# Tuning a nanobody against a helix-turn-helix protein

The surface covered by this nanobody combines helices and loops, with aromatic and aliphatic side chains lying among asparagines, lysines and exposed backbone. It belongs to a helix-turn-helix domain-containing protein from Bacillota. All structures and outcomes here are computed predictions, and none comes from an experiment.

Target sequence: MSVAKEIKTYLTANDIKQKWLANKIGIDCDKLSQSLNDKRKLDTEEFAKITIALNVPADTFIKKRDSD

Starting nanobody: QVQLQESGGGLVQPGGSLRLSCAASGRISKRFAMGWFRQAPGKGREFVASILLRDGSTDYTDSVKGRFTISRDNAKNTMYLQMNNLKPEDTATYYCARSVVPGLTRDEDDYMHWGQGTQVTVSS

Predicted complex (target, then binder):
């Protein structure tokens, strides 16, 4: 599962609106939606802003794999 | 979807007591807090109290310490604010909300799912 999909799953599971997150990190809500639906590349700066806004460790959205 | 509804407000004399309720529908992860905020006419919304769902730890603004007690009934998914020794300066619309960041926070921008508010009026 992509990092973008892990973030979207977290928002849905905790009933956090994408509009709230977009406002918190200062980007357009449509751009955030595109990034979370893998229709726009989620760059490192946006990812960092998202983890800071949600106040969670960055590895919250990184799925571990048996063969790294 | 999480929805919150406040109740229990009213008109009370100085020194009186009220108990506010905040009923939640939907599940809220234990990592988050629930909180009470209040807004007097012409002023911004201010933090009153919060409770962390994981361990029941609490935080209060200084002006209500010793007079207000926040609590939660996990079985009913309901938060309470017991307000004792009420003063005219406690007059406000009281709102409950749920945090969307882990832990206790006083920042209203960290809260979502605001209720519609319940009026508390303290006057002689």
């Amino acid at each position: 599962m992509s990092v973008a999909k892990e973030i979207k799953t977290y928002l849905t599971a905790n009933d956090i609106k994408q509009k709230w997150l977009a406002n918190k990190i200062g980007i357009d809500c449509d751009k955030l939606s595109q990034s979370l639906n893998d229709k726009r590349k989620l760059d490192t700066e946006e990812f960092a802003k998202i983890t800071i806004a949600l106040n969670v460790p960055a590895d919250t959205f990184i799925k571990k794999r048996d063969s790294d | 979807q999480v929805q919150l509804q406040e109740s229990g407000g009213g008109l009370v004399q100085p020194g009186g007591s009220l108990r506010l309720s905040c009923a939640a529908s939907g599940r809220i992860s234990k990592r988050f807090a629930m909180g009470w905020f209040r807004q007097a006419p012409g002023k911004g919304r201010e933090f009153v109290a919060s409770i962390l769902l994981r361990d029941g730890s609490t935080d209060y603004t200084d002006s209500v310490k010793g007079r207000f007690t926040i609590s939660r009934d996990n079985a009913k998914n309901t938060m309470y604010l017991q307000m004792n020794n009420l003063k005219p300066e406690d007059t406000a619309t009281y709102y409950c909300a749920r945090s969307v960041v882990p832990g206790l926070t006083r920042d209203e921008d960290d809260y979502m799912h605001w209720g519609q508010g319940t009026q508390v009026t303290v006057s002689s």

Residues are numbered sequentially along each chain, without an antibody scheme. At the start, the nanobody's CDR3 loop covers target I16, K17, W20, K24 and L54 to V56. Its CDR1 loop meets target Y10 and N14, while its N-terminus and the base of CDR3 meet target D15. Each variant makes substitutions in the incumbent, the best nanobody so far, and is discarded unless it improves on it.

Variant 1. D109N removes a charge from a CDR3 residue whose backbone hydrogen-bonds to target W20. Affinity is expected to stay about the same, so D109 remains. The bond persists, and the charge probably matters little because the contact runs through the main chain.

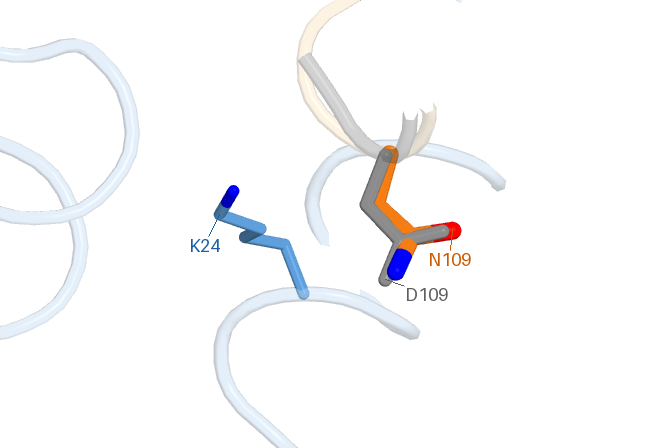
D109N near target K24, with the old side chain gray, the new one orange and the target blue. In every panel, a dashed line is a polar contact in that particular model; the discussion ignores those that don't recur across predictions.

Variant 2. V100I enlarges a CDR3 valine that rests against target I16 and W20. This is expected to reduce affinity sharply. No reliable complex emerges, which suggests that the site tolerates little extra bulk, even when it is hydrophobic.

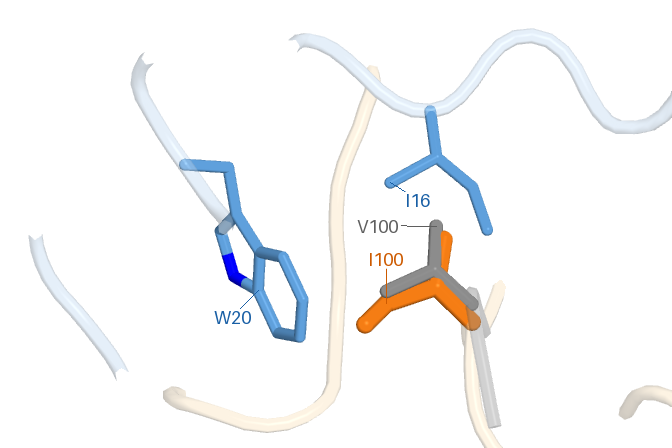
V100I beside target I16 and W20.

Variant 3. S29L replaces a CDR1 serine that grazes target N14, and D110E lengthens the CDR3 aspartate salt-bridged to target K24. Together they are expected to reduce affinity. The binding geometry becomes uncertain. A longer acid might misalign the salt bridge, but either substitution could be responsible.

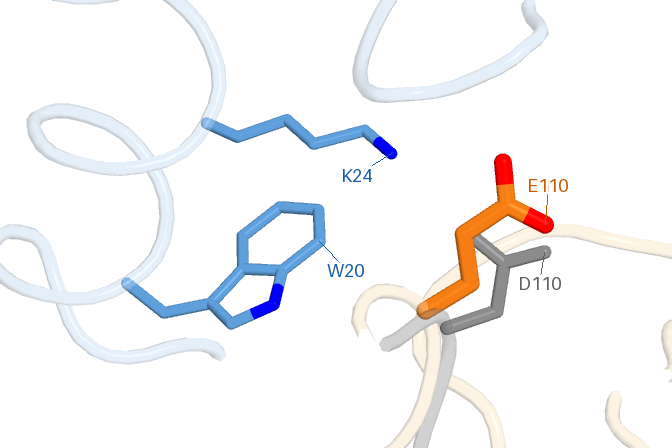
D110E with target W20 and K24.

Variant 4. V100N makes the residue against target I16 and W20 polar, while D109G removes the side chain where the backbone bonds to target W20. The pair is expected to enhance affinity and becomes the incumbent. Both positions keep their contacts, so these do not explain the gain. Asparagine and glycine both allow unusual backbone angles and may help the loop settle.

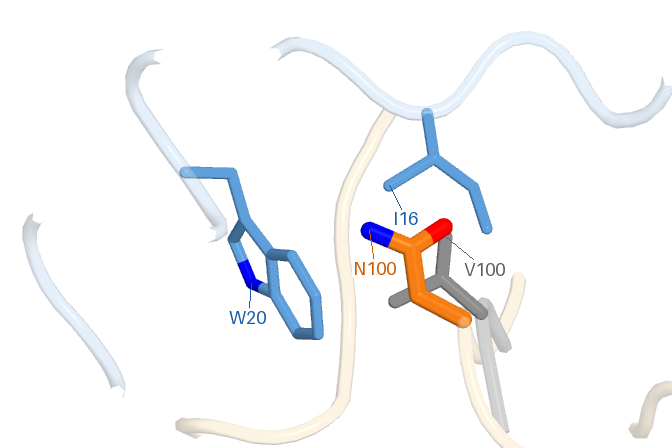
V100N against target I16 and W20.

Variant 5. N100S shortens the side chain lying on target I16 and W20, and G109V adds a branched one at the backbone link to target W20. This variant is expected to reduce affinity greatly. The same contacts remain, leaving the cause unclear, though looser packing or a strained loop is plausible.

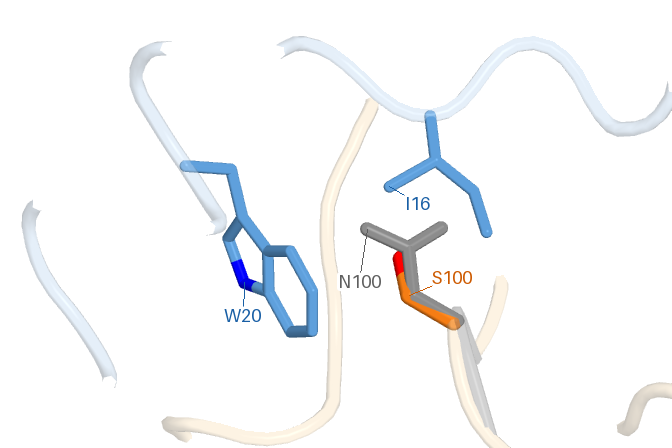
N100S with target I16 and W20.

Variant 6. S29F puts an aromatic ring in place of the serine at the edge of target N14. It is expected to reduce affinity. The ring nevertheless lies against target A13, N14 and D15, and nanobody R31 gains a hydrogen bond to target N14. These contacts do not account for the loss, a reminder that a larger interface need not be a better one.

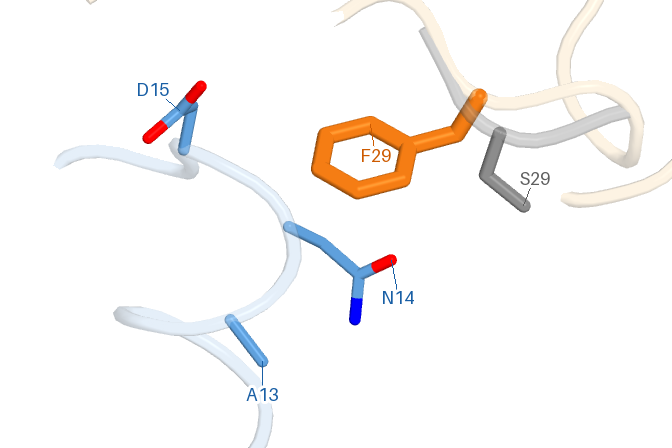
S29F alongside target A13, N14 and D15.

Variant 7. R31F replaces a CDR1 arginine that, in the incumbent, only brushes target Y10 and N14. A large reduction in affinity is expected. The nanobody can no longer be placed with confidence, so a positive charge or a flexible polar side chain may matter here despite the light contact.

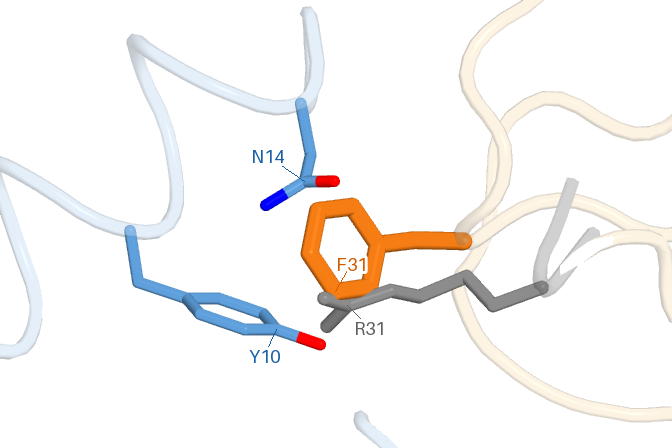
R31F near target Y10 and N14.

Variant 8. R31I changes the same arginine near target Y10 and N14, and G109E replaces the glycine bonded to target W20. The combination is expected to reduce affinity severely. It yields no dependable structure. That fits a cost for hydrophobic residues at position 31, although the glutamate may contribute.

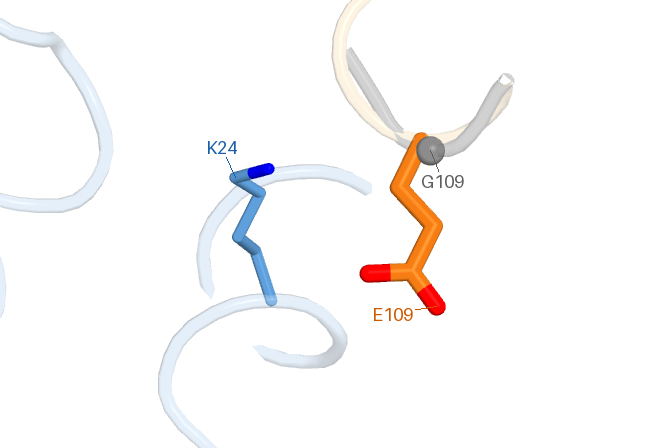
G109E overlaid on the incumbent's pose, with target K24.

Variant 9. F32K replaces the CDR1 ring resting on target N14, and R98T shortens the CDR3 arginine that hydrogen-bonds to that residue's backbone. These substitutions are expected to reduce affinity sharply. The new contacts cannot be assigned, but disturbing both partners of target N14 probably removes an anchor.

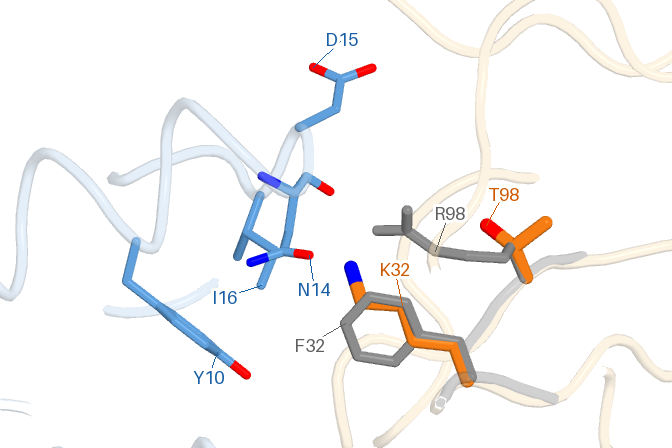
F32K and R98T overlaid on the incumbent's pose, with target Y10, N14, D15 and I16.

Variant 10. N100V restores the original valine against target I16 and W20, while G109E places an acid at the backbone link to target W20. This is expected to reduce affinity. Both contacts survive. The variant resembles the starting design, supporting the asparagine and glycine pairing without showing which member matters more.

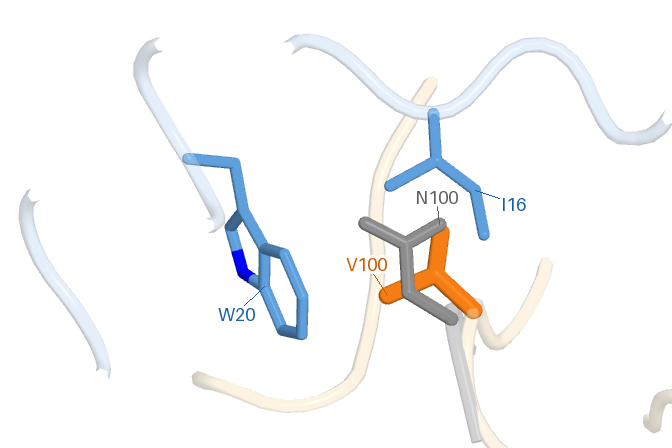
N100V beside target I16 and W20.

Variant 11. Y111R replaces a CDR3 tyrosine in marginal contact with target W20. The substitution is expected to reduce affinity greatly. No convincing binding mode is found. The tyrosine may support the loop's shape, or arginine may be unwelcome near the target's lysines.

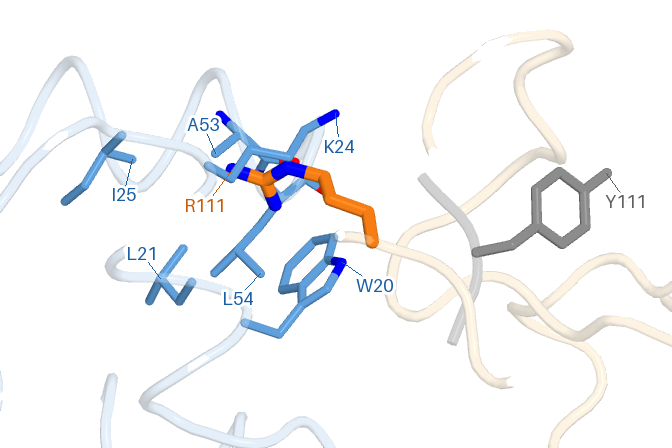
Y111R overlaid on the incumbent's pose, with target W20, L21, K24, I25, A53 and L54.

Variant 12. N100W introduces a bulky ring at the contact with target I16 and W20, and V101A trims the valine lying on target L54 and N55. A steep reduction in affinity is expected. The pose is unreliable. Crowding at position 100 would agree with V100I, though lost packing at 101 could also count.

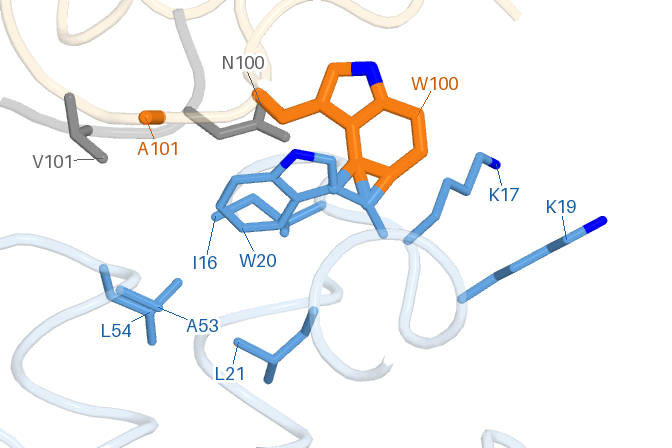
N100W and V101A among target residues including I16, W20, A53 and L54.

Variant 13. V101L extends that same valine on target L54 and N55. It is expected to reduce affinity sharply. The complex is left poorly defined, perhaps because leucine's greater length and different branching do not fit the space valine occupies.

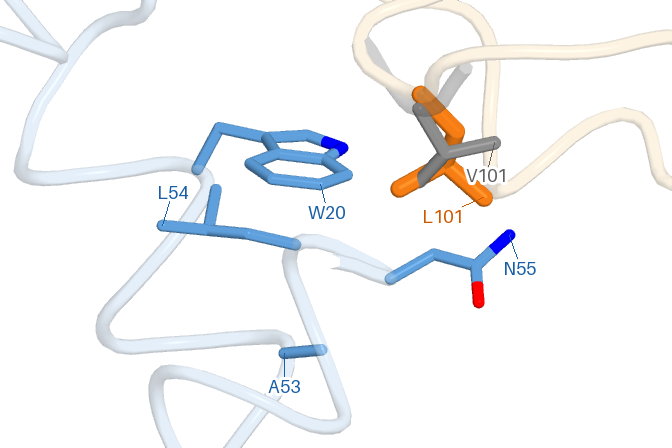
V101L with target W20, A53, L54 and N55.

Variant 14. M112E puts an acid in place of a CDR3 methionine that lies across target I16, K17 and W20. This is expected to enhance affinity, and E112 joins the incumbent. The glutamate leaves target I16 but still touches target K17 and W20, and it hydrogen-bonds to the backbone of that lysine. The bond, along with a negative charge near target lysines, likely outweighs the lost packing.

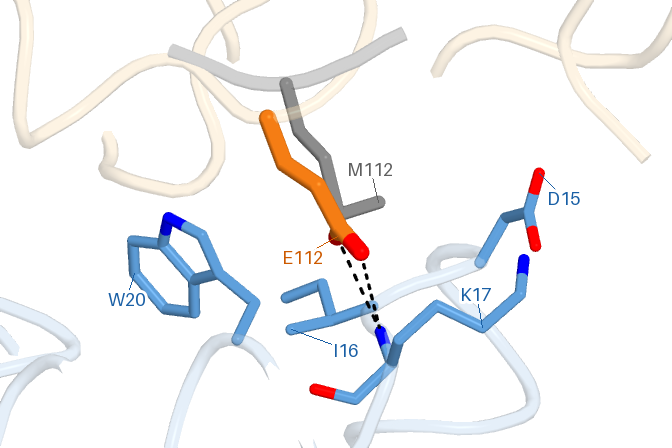
M112E beside target D15, I16, K17 and W20.

Variant 15. R98F replaces the arginine bonded to the backbone of target N14, and G109A adds a methyl where the nanobody backbone now bonds to target W20 and K24. Together they are expected to reduce affinity greatly. No trustworthy pose results. Phenylalanine cannot supply arginine's side-chain hydrogen bond, a plausible cause, though alanine may also restrict the loop.

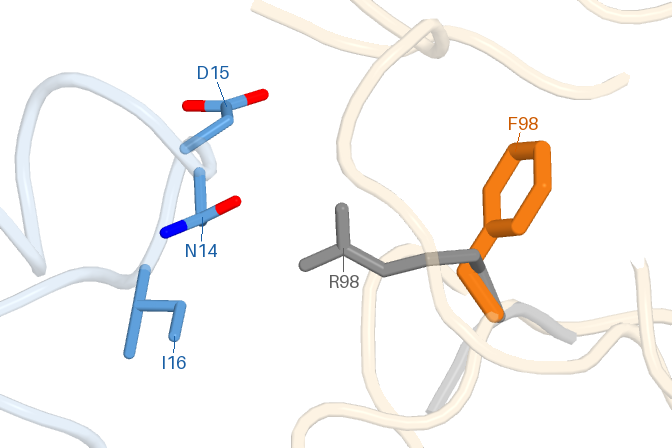
R98F overlaid on the incumbent's pose, with target N14, D15 and I16.

Variant 16. D110T removes the acid paired with target K24, and Y111R replaces the tyrosine skimming target W20. This variant is expected to reduce affinity severely. Its placement is uncertain. Since Y111R was already damaging alone, the result says little about the salt bridge's own worth.

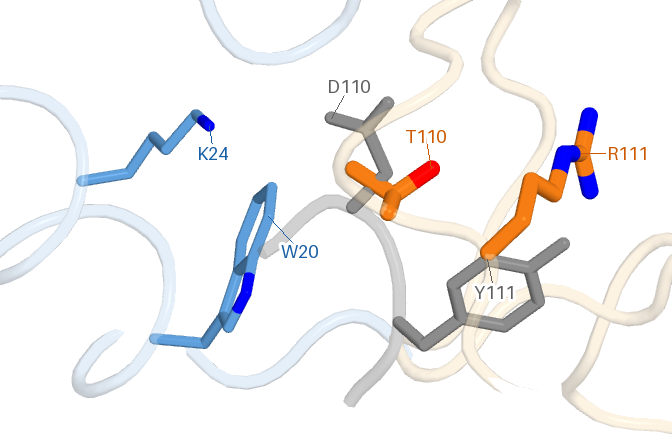
D110T and Y111R near target W20 and K24.

Variant 17. N100F enlarges the residue against target I16 and W20, while Y111I removes the ring at the fringe of target W20. A large reduction in affinity is expected. The interface cannot be modelled confidently. Bulk at 100 and loss of the tyrosine are both plausible causes, given earlier variants.

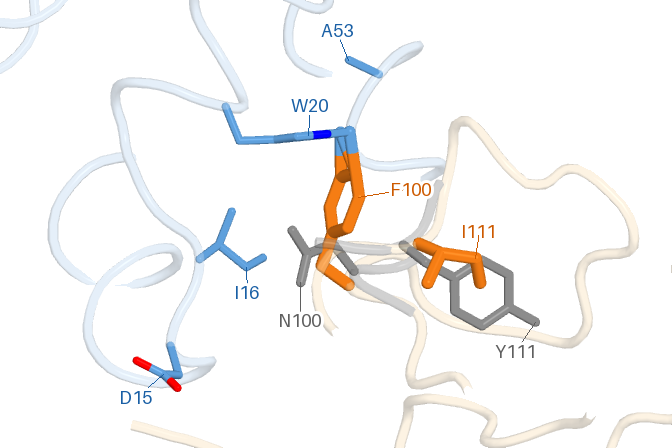
N100F and Y111I with target D15, I16, W20 and A53.

Variant 18. R31K keeps the charge of an arginine now only grazing target Y10, and P102V replaces the CDR3 proline resting on target N55 and V56. The pair is expected to enhance affinity and is carried forward. K31 lies against target Y10 and hydrogen-bonds to target N14. V102 still touches target V56, while its backbone bonds to target N55 and the main chain of target L54. Nearby, nanobody V101 trades target L54 for W20, and target K24 gains a salt bridge with nanobody D107 while losing its bond to nanobody G109. Replacing proline frees a backbone NH, which may enable this rearrangement, but neither substitution can be credited alone.

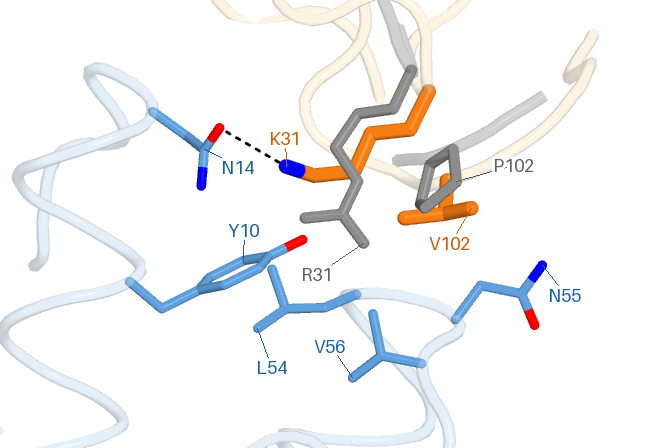
P102V and R31K with target Y10, N14, L54, N55 and V56.

Variant 19. E112R reverses the charge against target K17 and W20, and H113Y replaces a CDR3 histidine that touches target D15 and bonds to its backbone. They are expected to reduce affinity sharply. Y113 keeps that bond and adds one to the side chain of target D15, and nanobody V101 returns from target W20 to L54. R112 retains only target W20, so repulsion from target K17 and the lost backbone bond are likely causes, though the tyrosine may share the blame.

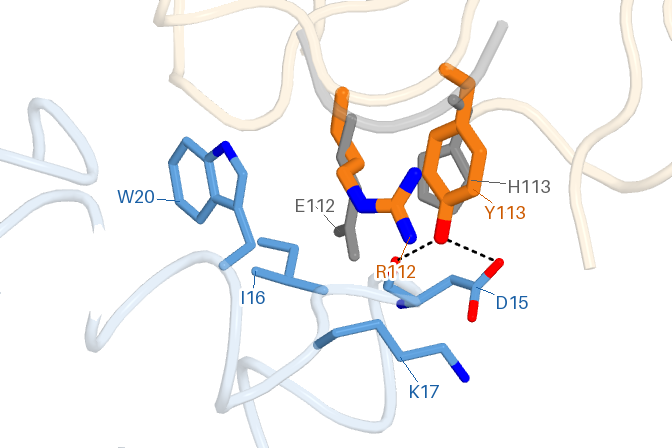
E112R and H113Y beside target D15, I16, K17 and W20.

The best design overall is variant 18, which carries R31K, V100N, P102V, D109G and M112E. It is expected to enhance affinity greatly over the starting nanobody, and its interface is predicted with confidence.

Final nanobody: QVQLQESGGGLVQPGGSLRLSCAASGRISKKFAMGWFRQAPGKGREFVASILLRDGSTDYTDSVKGRFTISRDNAKNTMYLQMNNLKPEDTATYYCARSNVVGLTRDEGDYEHWGQGTQVTVSS

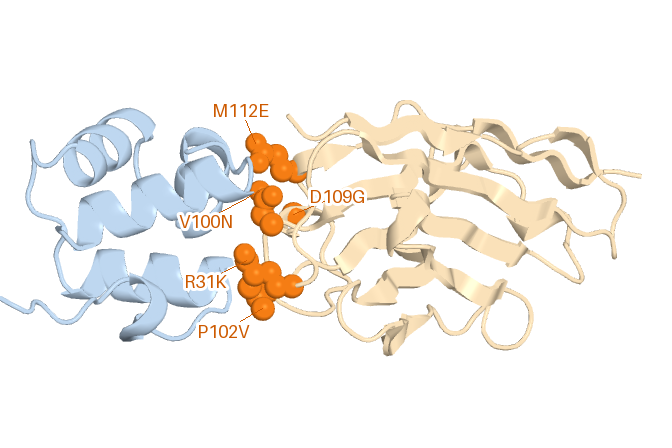
The final complex, with the target pale blue, the nanobody pale orange and side chains that differ from the start as orange spheres.

For this target, the predictions favor a CDR3 fitted closely around target W20, with compact side chains at nanobody positions 100 and 101 and, alongside N100, glycine at 109. They favor acids facing the target's lysines: nanobody D107 and D110 at target K24, and nanobody E112 at target K17. Exposed target backbone offers further holds, with nanobody R98, V102, E112 and H113 bonding to target N14, L54, K17 and D15, respectively. Nanobody V2 also holds target D15, while a flexible, positive residue at 31 and the ring of F32 cover target Y10 and N14.

The predictions disfavor extra bulk at nanobody positions 100 and 101, large hydrophobic residues at 29 and 31, and arginine in place of Y111. On the weaker evidence of paired substitutions, they also favor keeping F32, R98 and D110 and avoiding a positive charge at 112.